Biochemist: The chemical problem at this site on a bacterial DUF2470 domain-containing protein is to cover nonpolar side chains while satisfying the charges, amides and loop backbone around them. Our binder is a nanobody, numbered sequentially along its chain, as is the target.

The target is: MAAYERLTAMNGEEAVRLAASYLKERIPLEVVAEDDHSVTLSGGDGTVTISAHSHGMETAVSVTTDQLRTSRIDIEAQHYLNQLPYQPGDKQRR

The starting nanobody is: EVQLVESGGGVVQPGGSLRLSCAASGSIGDILSMAWYRQAPGKQRELVALIPTGDITWSADSVKGRFTISRVNAKDTVYLQMNSLRPEDTALYYCYMLTIRGGPRLSYWGQGTLVTVSS

Here is the predicted structure of the unmutated complex.
């Protein structure tokens, strides 16, 4: 339903692992699917998938949820994405 | 405006340890994350450690188990503890801060502190 993406200097496999740890610390969620490039977490507040792929010299981290943008899952997913560091040379990111 | 000042670099033998510090000052706003990057001669600047808000930290695979990023919650100060140093860790180490202050996210960089690992 909702989707978000950020470019980052962080390695994709590690960005996915960080996302899982970050979200589980804040929301009761369980891992329901996982591989090197993605993880799906699910719980009473809904379901979220975090994935990563190469985008030029950066990593694109994508998050999708089955919730509305105002949901707890969506808010925390956006907080996670907003903390990802930029590649050198970038000054501002949305 | 934010100013970042690194310290703690120096010359050390292989297997040795150093602790880098980065103090932030100025109109910081809301800190989203802090990090350490490094740039070795002839290479691109690379991310080595990240501390977002909360207790979770990250280190690059090349330094995992050897480098630890930490933050003092009452200060805008971040540290990089570097253990079991290797010659390939020789680089200029940069402090990085990602902030937000009622607009787009902003990146700030320190001037760098040099770490040299040699026999």
């Amino acid at each position: 339903m909702a989707a978000y993406e950020r470019l980052t200097a962080m390695n994709g496999e590690e960005a996915v692992r960080l996302a899982a740890s970050y979200l589980k610390e804040r929301i009761p969620l369980e891992v329901v699917a996982e591989d090197d490039h993605s993880v799906t977490l699910s719980g009473g507040d809904g379901t979220v998938t975090i994935s990563a792929h190469s985008h030029g010299m950066e990593t694109a981290v994508s998050v999708t949820t089955d919730q509305l943008r105002t949901s707890r899952i969506d808010i925390e997913a956006q907080h996670y994405l907003n903390q990802l560091p930029y590649q050198p040379g970038d000054k501002q990111r949305r | 405006e934010v100013q970042l000042v690194e310290s703690g670099g120096g010359v050390v033998q292989p297997g040795g340890s150093l602790r880098l510090s980065c103090a932030a000052s100025g109109s910081i706003g809301d800190i989203l994350s802090m990090a350490w990057y490094r740039q070795a001669p002839g290479k691109q600047r690379e991310l080595v450690a990240l501390i977002p808000t909360g207790d979770i930290t990250w280190s690059a695979d090349s330094v995992k188990g050897r480098f630890t990023i930490s933050r003092v919650n009452a200060k805008d100060t971040v540290y990089l503890q570097m253990n079991s140093l290797r010659p390939e860790d020789t680089a200029l180490y940069y402090c990085y801060m990602l902030t937000i202050r009622g607009g787009p996210r902003l990146s700030y960089w320190g001037q760098g502190t040099l770490v040299t690992v040699s026999s």

Structural biologist: Every structure and outcome here is computed, not measured. Each step edits the reference, meaning the best design so far.

Biochemist: First comes L50->W/W58->E, in CDR2. L50 rests on target P85, while W58 covers target M10 and E14 and hydrogen-bonds to the latter. What is the expected effect?

Structural biologist: Binding is expected to weaken, and no reliable pose emerges. Tryptophan may crowd the proline, and glutamate may repel target E14.

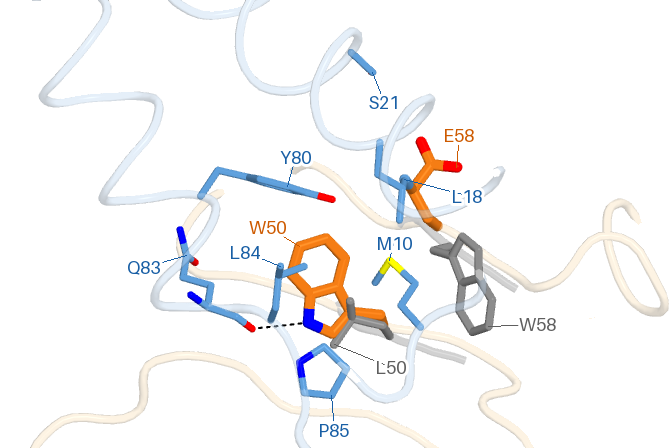
L50->W/W58->E near target M10 and P85, with old side chains gray, new ones orange and target residues blue. These views use one predicted model apiece and draw its polar contacts as dashes; a bond that most other predictions lack is treated as absent in the text.

Biochemist: Next is I56->T/W58->F. I56, also in CDR2, lies against target L18, S21 and E25. Is this predicted to improve on the reference?

Structural biologist: No, it is predicted to fall behind. T56 meets target Y22 and hydrogen-bonds to E25 and R26. F58 covers target M10, E14 and L18 but cannot donate a hydrogen bond. That loss, or the smaller side chains, may be responsible.

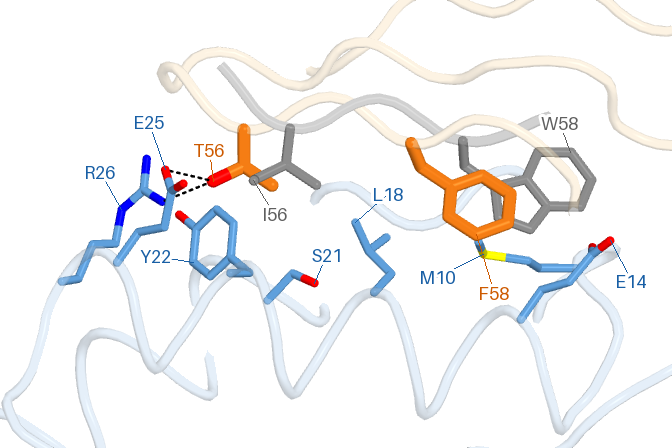
I56->T/W58->F with target M10, E14, L18, Y22, E25 and R26.

Biochemist: In CDR2, T53 hydrogen-bonds to target Q83 through both backbone and side chain. Is T53->H/I56->H favourable or unfavourable?

Structural biologist: Unfavourable, as modelled. H53 keeps only the backbone bond. H56 touches target L18 and hydrogen-bonds to S21, but leaves E25. A polar ring may suit this helical surface less well than isoleucine.

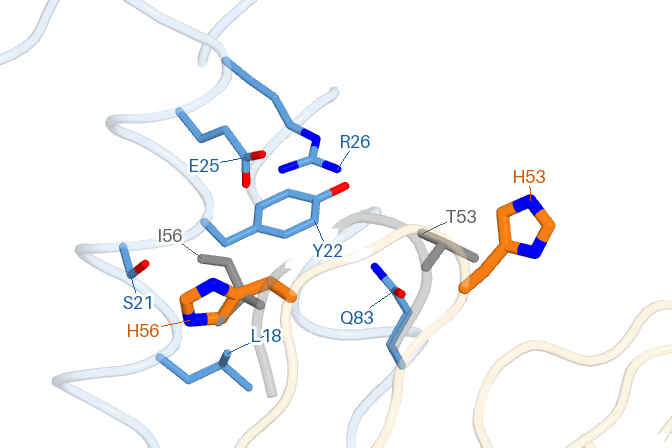
T53->H/I56->H with target L18, S21, E25 and Q83.

Biochemist: In CDR3, L98 touches target Q83 and Y86. R105 sits near target R6, packs against N82 and Y86, and hydrogen-bonds to Y86 and the backbone of N82, R93 and R94. True or false: L98->I/R105->L boosts affinity.

Structural biologist: False; predicted affinity drops. I98 only grazes the target, and L105 retains just the packing on target N82. The lost hydrogen bonds plausibly outweigh any relief from charge repulsion.

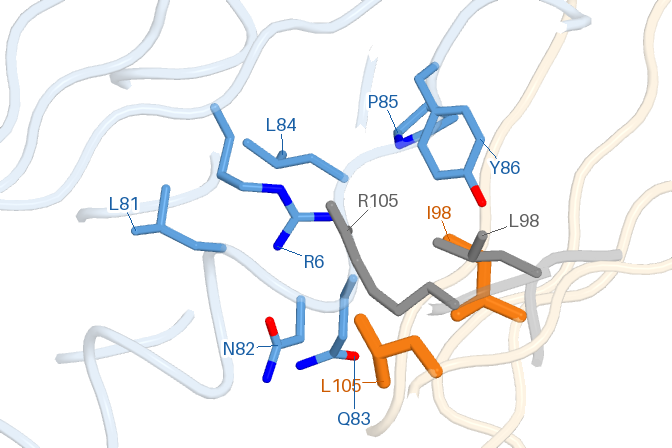
L98->I/R105->L with target R6, N82, Q83 and Y86.

Biochemist: Does I56->M/W58->E, replacing the residues over target L18 and M10, improve recognition?

Structural biologist: No, predicted recognition worsens, and the pose is uncertain. Both variants with E58 behave this way, which casts suspicion on an acid beside target E14 without isolating it.

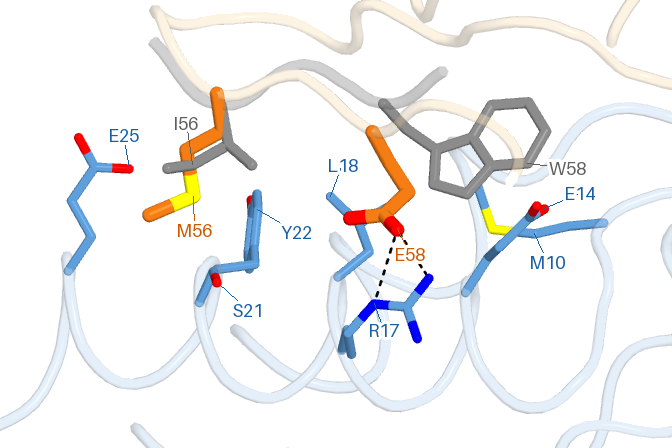
I56->M/W58->E with target M10, E14, L18 and E25.

Biochemist: What should we expect from T53->Q/I56->Q, where the old residues meet target Q83 and the L18 helix?

Structural biologist: Weaker predicted binding. Q53 keeps the backbone bond to target Q83, and Q56 swaps its packing for a hydrogen bond to target R26. Binder S33 and P52 also stop packing on Q83, so the fit probably loosens.

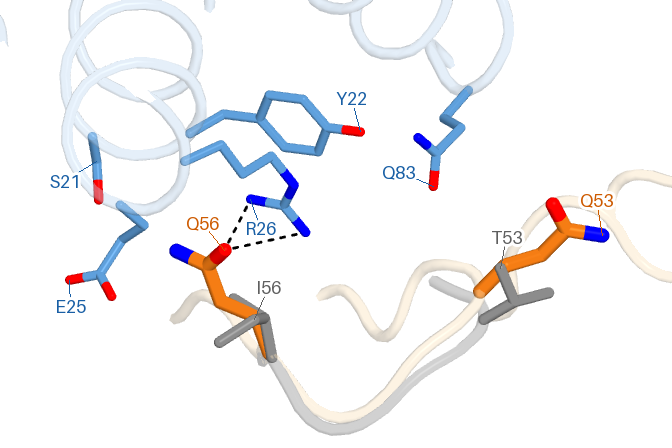
T53->Q/I56->Q with target E25, R26 and Q83, the old binder laid onto the new pose.

Biochemist: Now R105->E/S107->Q. R105 neighbours target R6, and S107, also in CDR3, touches target Y86 and pairs backbones with K91. Would that beat the reference?

Structural biologist: Yes, an improvement is predicted, and this becomes the reference. E105 forms a salt bridge with target R6, still hydrogen-bonds to Y86 and engages Q92. Q107 stays against target Y86 and bonds to the D90 backbone. Removing the repulsion probably helps, though either edit could contribute.

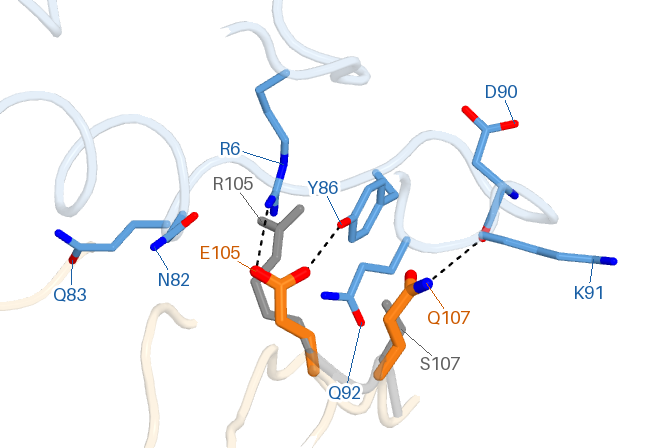
R105->E/S107->Q with target R6, Y86, D90, K91 and Q92.

Biochemist: T53 now bonds to target R26 as well as Q83, while P104 in CDR3 just brushes target Q92. How do you rate T53->E/P104->E?

Structural biologist: Favourable in the prediction, so both edits carry forward. E53 packs on target Q83 and keeps its backbone bond there, E104 finds no lasting partner, and binder W58 gains target L18. An acid may suit the neighbourhood of target R26, but the contacts don't clearly explain the gain.

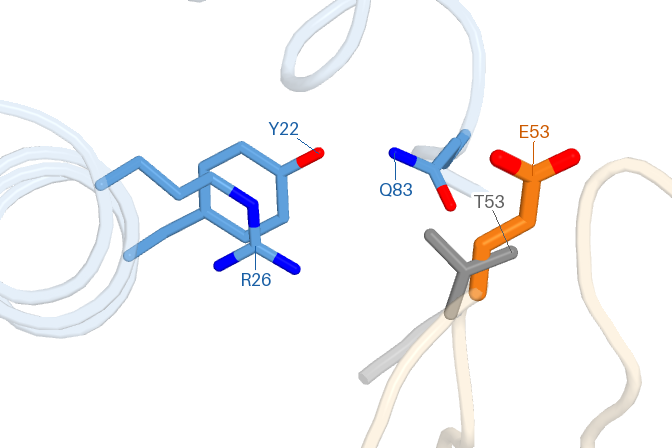
T53->E with target Y22, R26 and Q83.

Biochemist: E105 engages target R6 and Y86; Q107 engages target Y86 and D90. True or false: E105->L/Q107->Y raises affinity.

Structural biologist: False; predicted affinity falls sharply. Y107 packs and hydrogen-bonds along target D90, K91 and Q92, but L105 loses both the salt bridge and the bond to Y86. As with the earlier leucine, this suggests that position 105 needs a polar group.

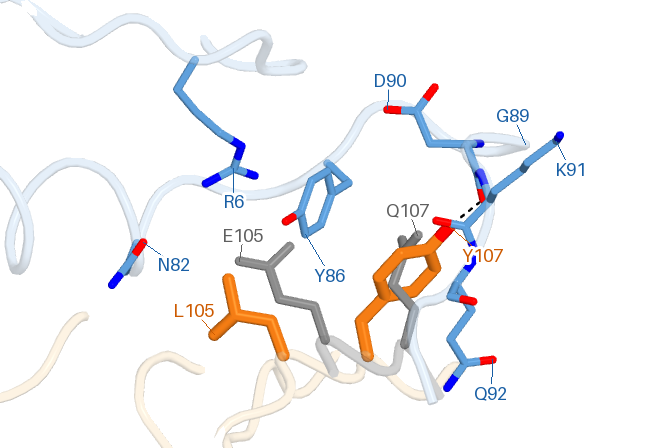
E105->L/Q107->Y with target R6, Y86, D90, K91 and Q92.

Biochemist: L32 in CDR1 touches target Q83. Y96, at the base of CDR3, packs on target P85 and bonds to the Y86 backbone. Does L32->Y/Y96->P improve recognition?

Structural biologist: No, it is predicted to be much poorer. Y32 hardly reaches target Q83, and P96 has no steady contact. Proline gives up the ring and hydroxyl that held the target loop, and may also distort the binder's strand.

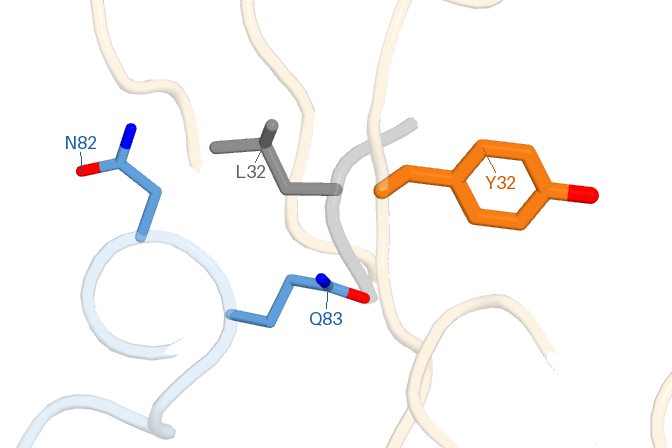
L32->Y with target N82 and Q83.

Biochemist: P52 in CDR2 rests on target Q83, and L98 on target Q83 and Y86. What is expected of P52->L/L98->I?

Structural biologist: Binding is expected to strengthen, making this the reference. L52 reaches target L18, Y22, Y80 and Q83, while I98 makes only glancing contact. Binder L32 gains target N82, and E53 gains H79. Leucine filling a largely nonpolar patch is the likeliest reason, although the pair isn't separated.

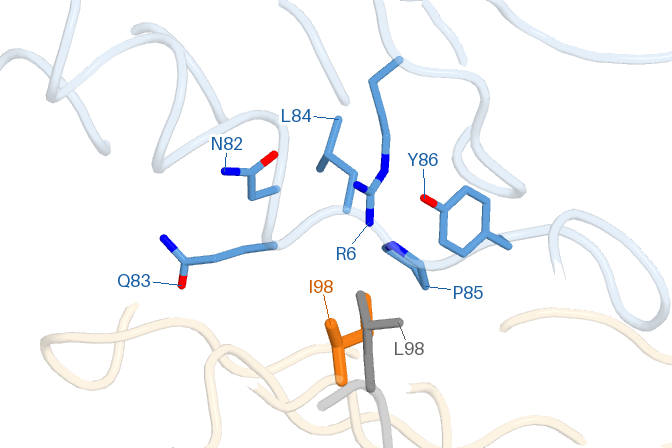
L98->I with target N82, Q83, P85 and Y86.

Biochemist: E104 has no steady partner, and E105 holds target R6 and Y86. Is E104->T/E105->D predicted to do better?

Structural biologist: No, the prediction is roughly equal, so the reference stays. T104 is also unengaged. The shorter D105 keeps the bond to target Y86 but loses the salt bridge, suggesting that the bridge itself is dispensable.

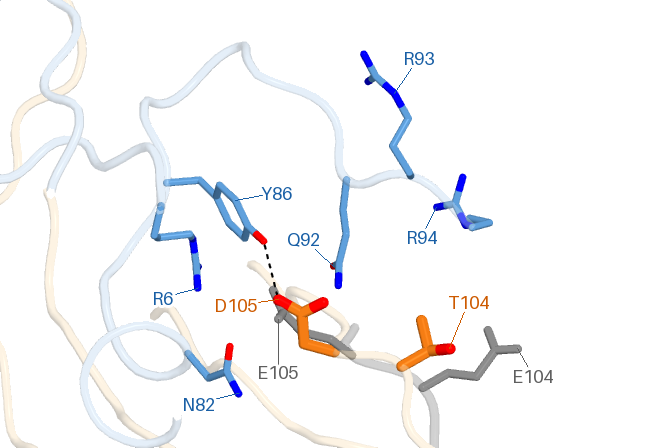
E104->T/E105->D with target R6, Y86 and Q92.

Biochemist: L32 now lies on target N82, and L106 in CDR3 has no stable contact. Is L32->P/L106->P favourable?

Structural biologist: It models as unfavourable. P32 shifts to target Q83, P106 stays unengaged, and binder E105 picks up target N82. The contacts explain little; the prolines may constrain their loops awkwardly.

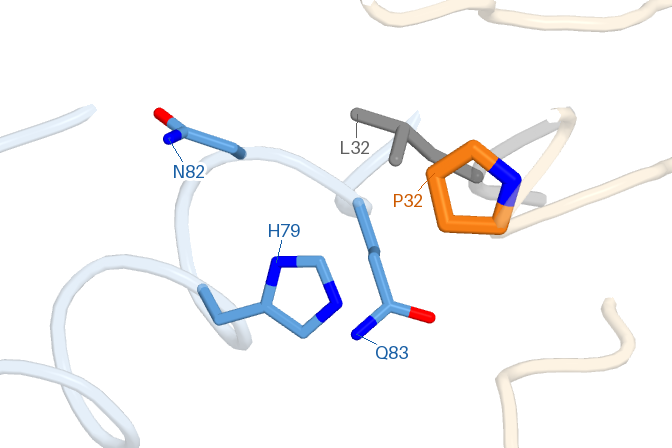
L32->P with target H79, N82 and Q83.

Biochemist: I56 now touches target Y22 and E25, with L106 still free. True or false: I56->W/L106->F increases affinity.

Structural biologist: False; predicted affinity stays about level, and neither edit is kept. W56 spreads over target L18, S21, Y22 and E25 and hydrogen-bonds to E25, while F106 finds no partner. Position 56 apparently has room for bulk without needing it.

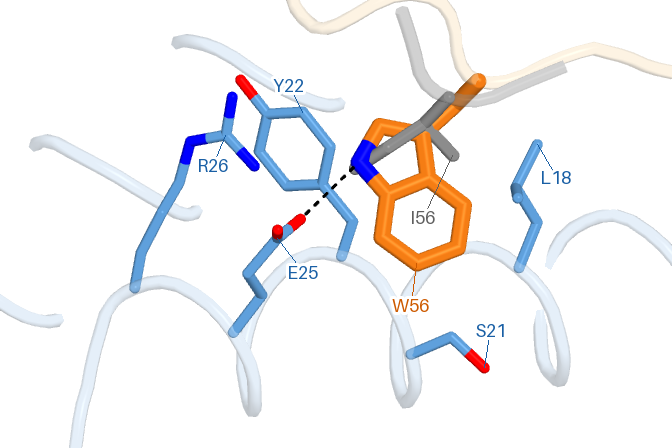
I56->W with target L18, S21, Y22 and E25.

Biochemist: S33 in CDR1 packs on target Q83 and bonds to its backbone, and L50 covers target P85. Does S33->R/L50->R aid recognition?

Structural biologist: No, predicted recognition is far worse, with no trustworthy pose. Long, charged side chains probably fit poorly where compact ones sat against the target.

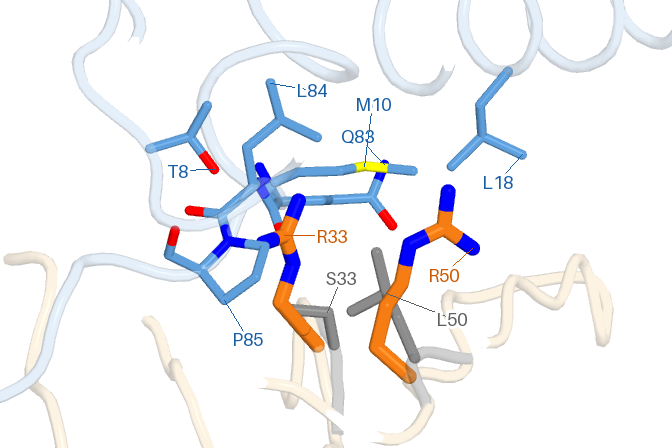
S33->R/L50->R with target M10, Q83, L84 and P85, the variant laid onto the earlier design's pose.

Biochemist: What is the expected effect of L32->D/L106->V, replacing the leucine on target N82 and the free one in CDR3?

Structural biologist: Binding is expected to diminish. D32 only skims target H79 and Q83, and V106 makes no lasting contact. The lost leucine packing may matter, since every replacement at 32 comes in a poorer variant, though never alone.

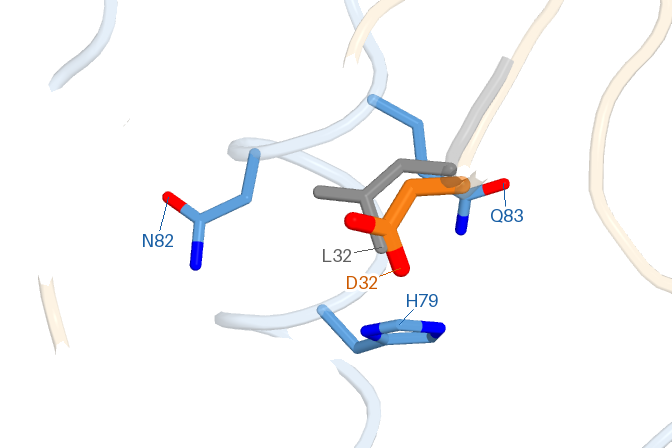
L32->D with target H79, N82 and Q83.

Biochemist: Which design comes out best overall?

Structural biologist: The one carrying P52->L/T53->E/L98->I/P104->E/R105->E/S107->Q. It is predicted to bind far better than the start, with a confidently modelled interface.

Its sequence is: EVQLVESGGGVVQPGGSLRLSCAASGSIGDILSMAWYRQAPGKQRELVALILEGDITWSADSVKGRFTISRVNAKDTVYLQMNSLRPEDTALYYCYMITIRGGEELQYWGQGTLVTVSS

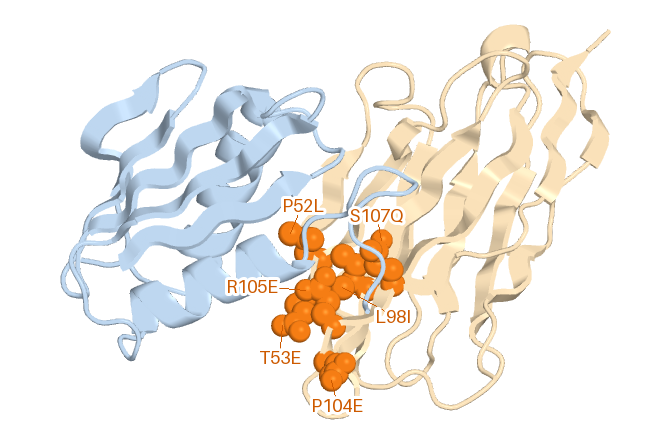
The final complex, with the target pale blue, the binder pale orange and side chains that differ from the start as orange spheres.

Biochemist: So what does this target want from a binder?

Structural biologist: The predictions favour nonpolar and aromatic cover for target P85 and P88, supplied by binder Y37, L47, L50, Y96 and W109, with both tyrosines bonding to the Y86 backbone. Against the target's helices, they favour leucine at binder positions 32 and 52, a small polar S33, isoleucine or tryptophan at 56, and W58 over target M10, E14 and L18.

Acids suit the positions near target arginines: in the final model, binder E53 pairs with R26 and E105 with R6. Position 105 appears to need a hydrogen bond to target Y86, while Q107 bonds to the target backbone at D90 and K91. Binder positions 104 and 106 offer little direct contact.

With the caution that all edits came in pairs, the predictions argue against bulk or charge at binder positions 33 and 50, an acid at 58, smaller polar or amide side chains at 56, leucine at 105, and proline at 32 or 96.